# Substitutions in a nanobody against phosphoribosyl-AMP cyclohydrolase

Target, phosphoribosyl-AMP cyclohydrolase from Granulibacter bethesdensis: MSDVFDIIRFNDQGLVTAIAQQHDTGEVLMLAWMNREAIEETLATGRVCYFSRSRNGLWRKGETSGQVQTLIELRVDCDGDALLVLVDQPGVACHTGRRSCFYRAMGKDGTVTTLTEPLIDPHTLYGS

Starting nanobody, numbered sequentially: EVQLLESGGGEVQPGGSLRLSCAASGFTFSDRTNSWYRQAPGKQREWVSVIFQGGMTLYAESVKGRFTISRDNAKNTLYLQMSSLRAEDTAVYYCTSFRYTGLGFRITGRYWGQGTLVTVKP

Folding the sequences together gives this model.
């Protein structure tokens, strides 16, 4: 029997990149990492789970902050080395309090522009 | 009707100071979040600073330590105190006001001002 993970090309650390996109607007929210266990939990629960390299463990998105991502669909790229995670996420995806982590624009002239404000005080995302 | 009106822009030498004001009419700043943005000619609009309804402030790295955002809810007015101005601060400055609810990822009632021009002579 084929394992559904046979099309995914994990790196040497057992990780694959994952891009979260809001399913109805197409807005790209963030990029993170997943290992096999994170993918299995995401599919089983319908709530997106990542792998945090800094914590060396599963990161259940929104577990602390309440900024959960509900899985709509998981797609695998043509080379199998990246995932597109279509989500329904209310609120903010970024620890900076912004909707999206992709809030800095790099111009052709070498300048960097910060495009958006934090929508919520980032200190309130994690309690206390 | 609803209006945000910026004022206090003008010409200034490098190292100078200006204080921008943004007066609201037709609504109040209470329970709202307010930001300053700026747009230089030929550039994308960029965020400068925010003040949340609870009074916490944040700044873009390019202005941190030089600009101070404040709000007087009794006067329904937002301020941006700018000091140590540089040529790269030349832009039209806009204020904006909104509420954010976490439910359904909603920004509600966002209003924008018309802008005030700040020119820092090279």
């Amino acid at each position: 029997m084929s394992d559904v993970f046979d099309i995914i090309r994990f790196n040497d650390q057992g990780l694959v990149t994952a891009i979260a996109q809001q399913h109805d607007t197409g807005e790209v929210l963030m990029l993170a990492w997943m290992n096999r266990e994170a993918i299995e939990e995401t599919l089983a629960t319908g709530r997106v789970c990542y792998f945090s390299r800094s914590r060396n463990g599963l990161w259940r998105k929104g577990e602390t902050s309440g900024q959960v991502q509900t899985l709509i669909e998981l797609r695998v790229d043509c080379d199998g080395d990246a995932l597109l995670v279509l989500v329904d996420q209310p609120g903010v995806a970024c620890h900076t309090g912004r909707r999206s982590c992709f809030y800095r624009a790099m111009g052709k002239d070498g300048t960097v522009t910060t495009l958006t404000e934090p929508l919520i005080d980032p200190h309130t995302l994690y309690g206390s | 009707e609803v209006q945000l009106l910026e004022s206090g822009g003008g010409e200034v030498q490098p190292g100078g100071s200006l204080r921008l004001s943004c007066a609201a009419s037709g609504f109040t700043f209470s329970d709202r979040t307010n930001s300053w943005y700026r747009q230089a000619p030929g550039k994308q609009r960029e965020w400068v600073s925010v003040i949340f309804q609870g009074g916490m402030t944040l700044y873009a790295e390019s202005v941190k330590g030089r600009f101070t955002i404040s709000r007087d809810n009794a006067k329904n007015t937002l301020y941006l105190q700018m000091s140590s101005l540089r040529a790269e601060d030349t832009a039209v400055y806009y204020c904006t006001s909104f509420r954010y609810t976490g439910l359904g990822f909603r920004i509600t009632g966002r209003y924008w001002g018309q802008g005030t021009l700040v020119t820092v002579k090279p």

All structures and binding outcomes here were computed rather than measured.

## CDR3 and CDR2 along target E117 to H123

On a quick computational pass, F98Y+G102M seemed binding-neutral. Binder F98, in CDR3, lay against target E117 and L119. Tyrosine kept both contacts and added hydrogen bonds to E117 and the backbone of target P118, while binder M102 reached target I120 and T124. The extra contacts brought no clear benefit, so the starting design remained the template, the best design so far on which each variant was built.

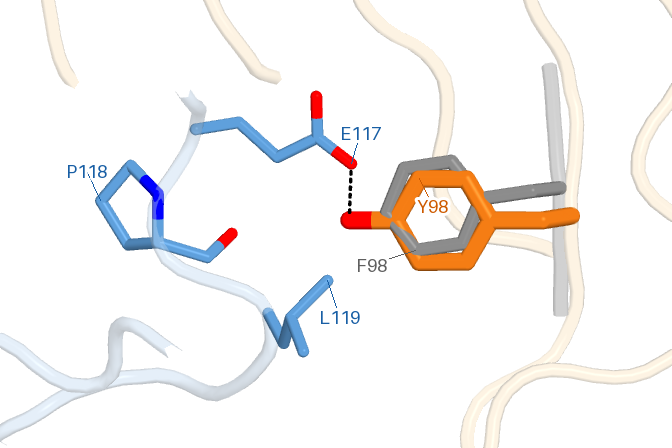
F98Y beside target E117, P118 and L119, with the old side chain in gray, the new one in orange and target residues in blue. In every panel, a dashed line is a polar contact in that particular model; some don't hold up in repeat predictions, and the text doesn't count them.

With M56F+I107G+R110F, the binder was predicted to bind less strongly. In the template, M56 of CDR2 touched target D121, while in CDR3, I107 rested on target L119 and R110 formed a salt bridge with target E117. The variant could not be placed reliably. Removing a hydrophobic contact and a charge pair together was a plausible cause.

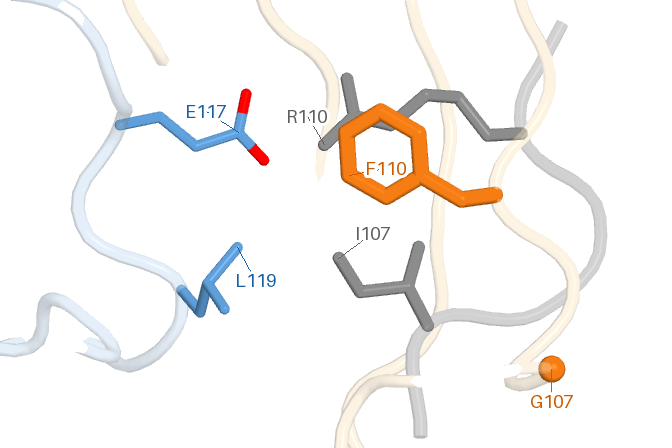
R110F and I107G with target E117 and L119.

Per the model, F29L+L58F+R99N probably left recognition of the target intact. Binder positions 29 (CDR1) and 99 (CDR3) had no lasting contact before or after. In CDR2, L58 had leaned on target P118 and P122, and phenylalanine met P122 and H123 instead, apparently an even trade. The template stayed.

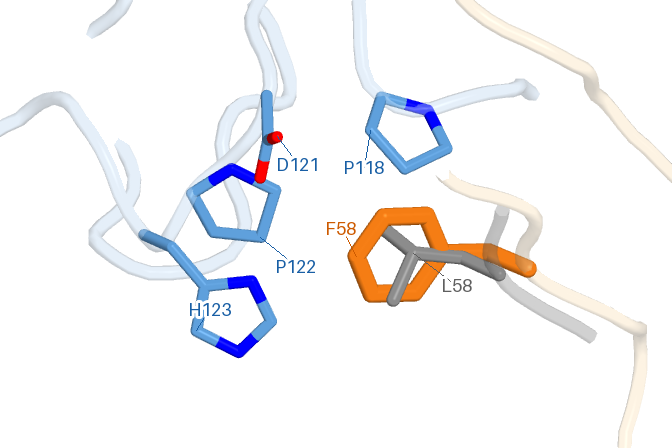
L58F with target P118, D121, P122 and H123.

F52N+L58M+R110H seemed to hurt predicted binding. Binder F52, in CDR2, had covered target P118, I120 and D121, next to the proline contacts of binder L58. Asparagine offers much less nonpolar surface, and a mostly neutral histidine is a poor replacement for arginine opposite target E117. Either could have mattered, but the variant gave no trustworthy arrangement to inspect.

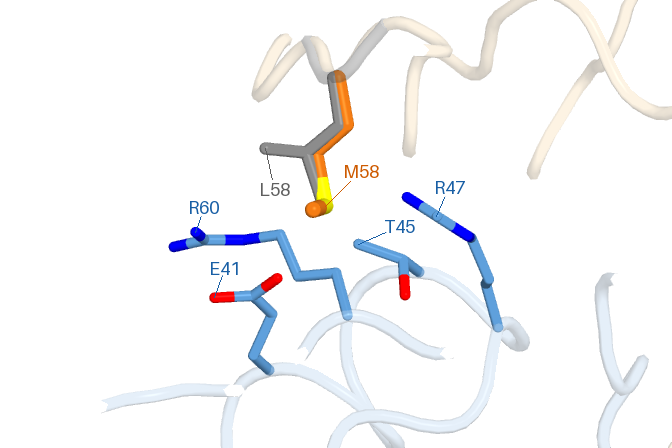
L58M, with the old binder overlaid on the new pose, near target E41, T45, R47 and R60.

Edited by M56F+F98R+R110F, the binder was expected to bind more strongly, and this variant became the template. Binder R98 kept phenylalanine's contacts, formed a salt bridge with target E117 and hydrogen-bonded to the backbone of target P118 and L119. Binder F110 only grazed E117, so the charge pair had effectively moved to position 98. Binder F56 touched target H123 as well as D121.

M56F+R110F had also been in the weaker variant containing I107G. The difference therefore lay in gaining R98, keeping I107, or both.

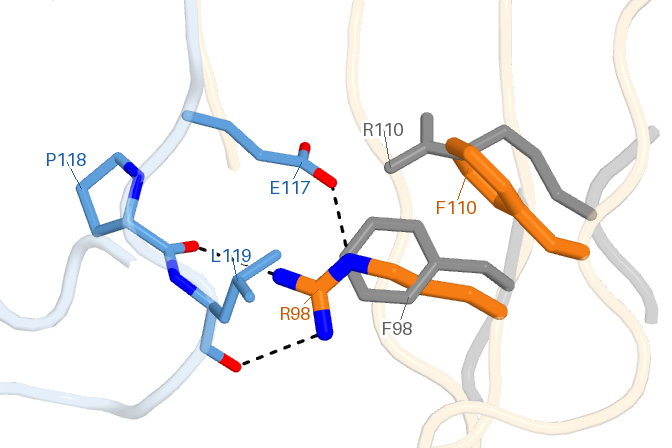
F98R and R110F with target E117, P118 and L119.

## The middle of CDR3 and the contact at target D121

According to the model, T101I+T108I probably made no difference to recognition, and it was not kept. Neither CDR3 position held a steady contact as threonine or isoleucine, so the added hydrophobic surface presumably had nothing on the target to cover.

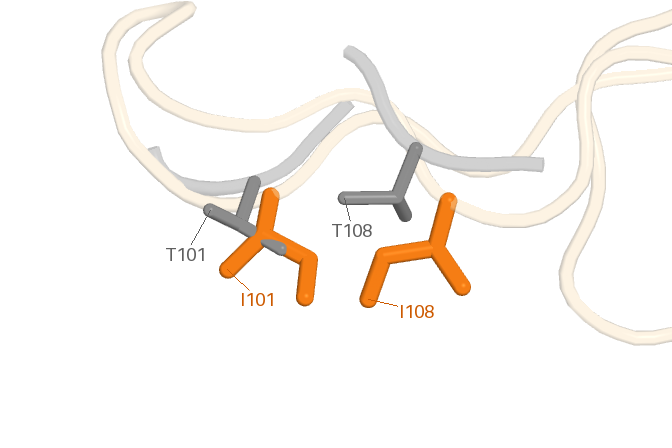
T101I and T108I, with no target residue near enough to draw.

A quick pass on F56R+F105L suggested better predicted binding, and both substitutions were carried forward. Binder R56 still lay against target D121 and H123, and now paired its positive charge with the aspartate. In CDR3, F105 had touched target Q67, G91 and I120, whereas L105 made a backbone-to-backbone hydrogen bond with target P90. The salt bridge was an attractive explanation, but this variant could not separate the two substitutions.

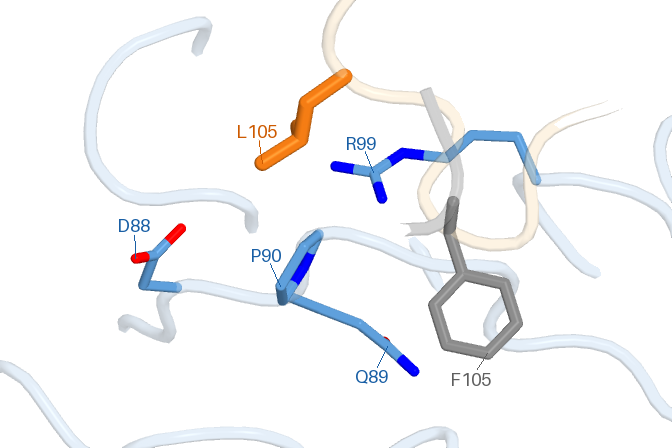
F105L, with the old binder overlaid on the new pose, beside target D88, Q89, P90 and R99.

When T101I+T108I was applied to this new template, the binder was predicted to bind just as strongly. Both positions again stayed off the target. Binder R98 lost its hydrogen bonds to the target backbone without an evident penalty, and the template was unchanged.

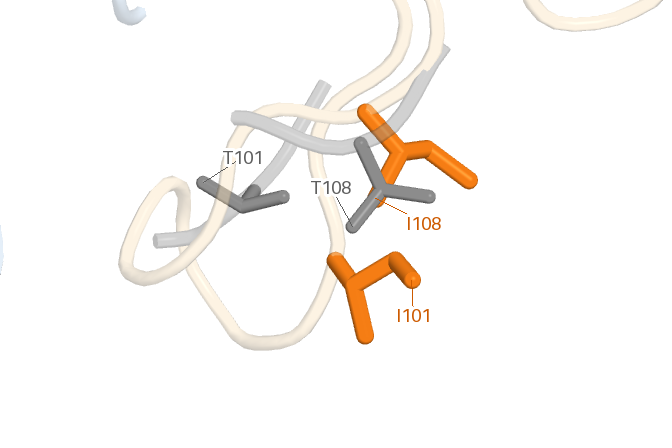
T101I and T108I, with no target residue within drawing range.

Per the model, L105K probably enhanced recognition, and it joined the template. The lysine itself only brushed target P90 and G91, giving up the backbone hydrogen bond. The gains appeared elsewhere: binder R106 formed a salt bridge with target D88, binder L103 settled on target I120, and framework Y37 hydrogen-bonded to target E117. Lysine tolerates solvent better than leucine, so it may have let the loop rearrange to engage through its neighbors.

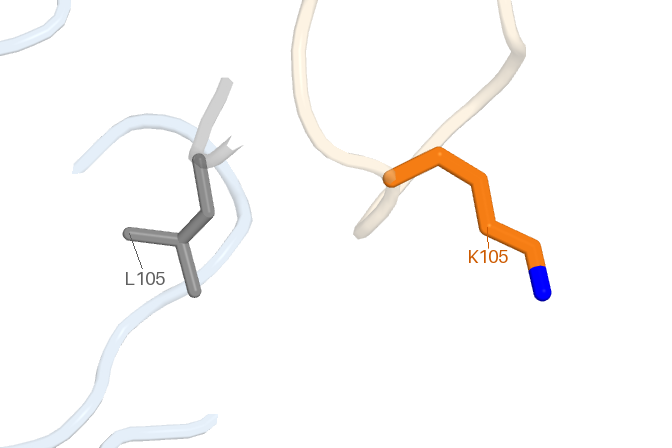
L105K, with the old binder overlaid on the new pose and no target residue close enough to show.

T108I alone seemed to hurt modelled binding and was dropped. Binder position 108 still made no steady contact, yet all three interactions gained with L105K disappeared. An indirect effect on this particular loop arrangement could explain why the same substitution had been tolerated, alongside T101I, in earlier templates.

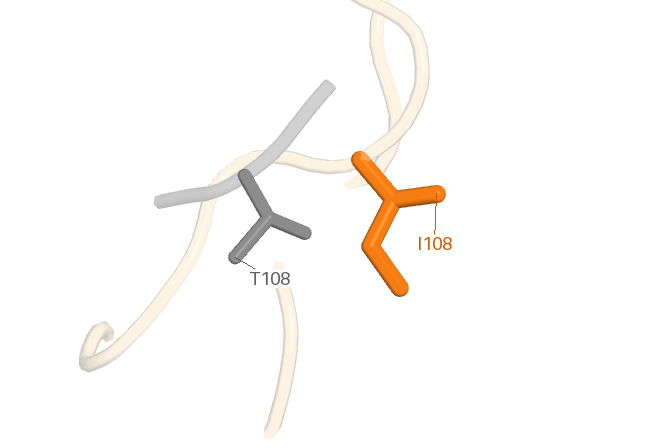
T108I, with no target residue near enough to draw.

## Contacts at target E117 and the prolines

With L58W+R98V+G104M, the binder was expected to bind far less strongly. Binder W58 kept leucine's contacts with target P118 and P122, and binder M104 pressed on target V68 and P90, where glycine had only skimmed the surface. Binder V98, short and uncharged, hardly reached target E117 and L119, losing arginine's salt bridge and backbone hydrogen bonds. That loss was the likeliest cause, although the added bulk at the other two positions could have contributed.

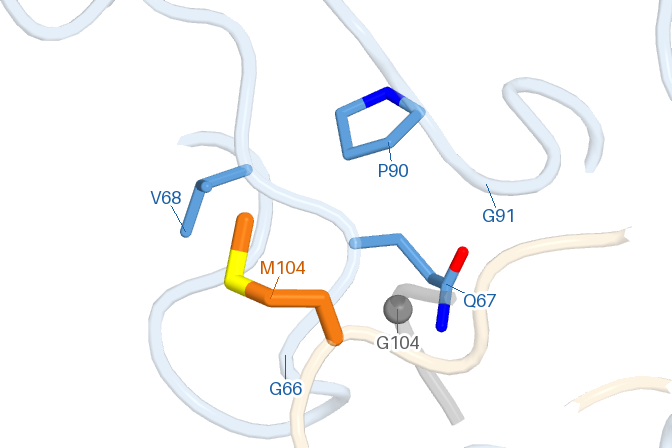
G104M with target G66, Q67, V68, P90 and G91.

## CDR2 opposite target D121 and H123

The model indicated that R56F probably impaired recognition. In the template, R56 made a salt bridge with target D121 and a hydrogen bond to target H123. Phenylalanine touched both residues and target P122, but could make neither polar interaction. This single substitution suggested that arginine had contributed to the earlier gain from F56R+F105L.

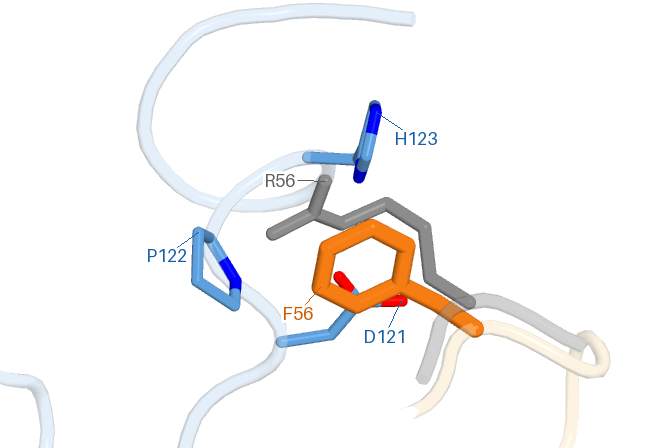
R56F with target D121, P122 and H123.

On a quick pass, R56F+T108I seemed to hurt predicted binding badly. Binder F56 again lacked the polar bonds to target D121 and H123, and the three interactions lost with T108I alone vanished again, including the salt bridge to target D88. Each substitution had been unfavorable by itself, and their costs appeared to accumulate.

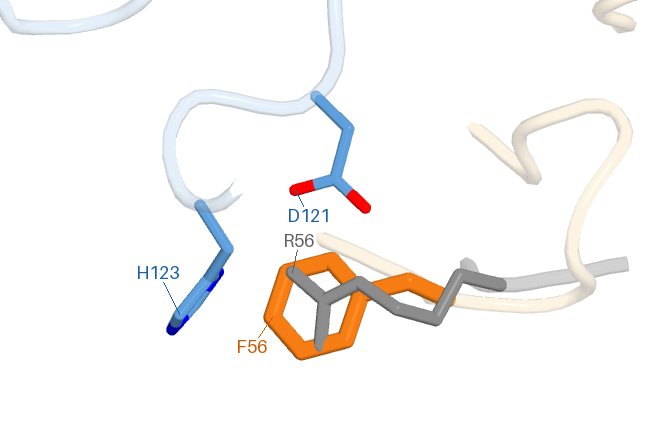
R56F with target D121 and H123.

Edited by R56Y, the binder was predicted to bind about as strongly, so the template kept arginine. Binder Y56 merely rested on target D121, with no salt bridge and no hydrogen bond to target H123. The charge pair was therefore not essential. Tyrosine's hydroxyl may suit this polar patch better than a bare phenyl ring, but the contacts did not explain the difference.

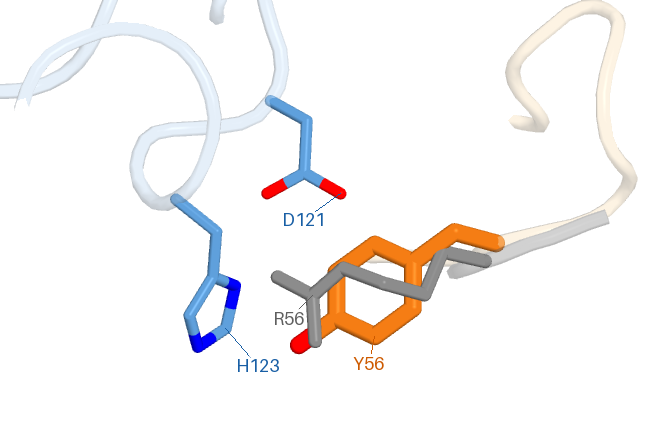
R56Y with target D121 and H123.

## The whole interface

The best design carried M56R+F98R+F105K+R110F. It was predicted to bind far better than the start, with moderate confidence in its modelled interface.

Final sequence: EVQLLESGGGEVQPGGSLRLSCAASGFTFSDRTNSWYRQAPGKQREWVSVIFQGGRTLYAESVKGRFTISRDNAKNTLYLQMSSLRAEDTAVYYCTSRRYTGLGKRITGFYWGQGTLVTVKP

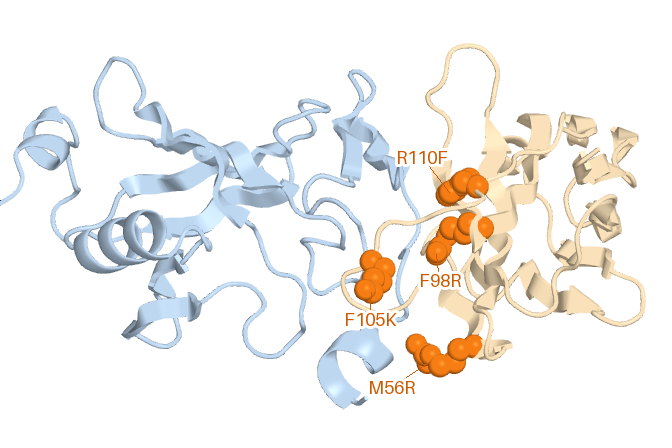
The final complex, with the target in pale blue, the binder in pale orange and side chains that differ from the start as orange spheres.

The predictions favored a binder that followed the target from T113 to H123. Framework W47 lay along target T114 to P118, and binder S35 and Y37 hydrogen-bonded to target E117. Hydrophobic binder residues F52, L58, L103 and I107 covered target P118, L119, I120 and P122.

Around that surface, the favored pattern was arginine at binder position 98, reaching target E117 and the nearby backbone, and arginine or tyrosine at 56, opposite target D121. Lysine was preferred to leucine at binder position 105, with neighboring R106 pairing with target D88. On that template, the predictions argued against phenylalanine at 56 and isoleucine at 108. Variants that shrank binder residue 52, 98 or 107 also fared poorly, though each carried other substitutions too.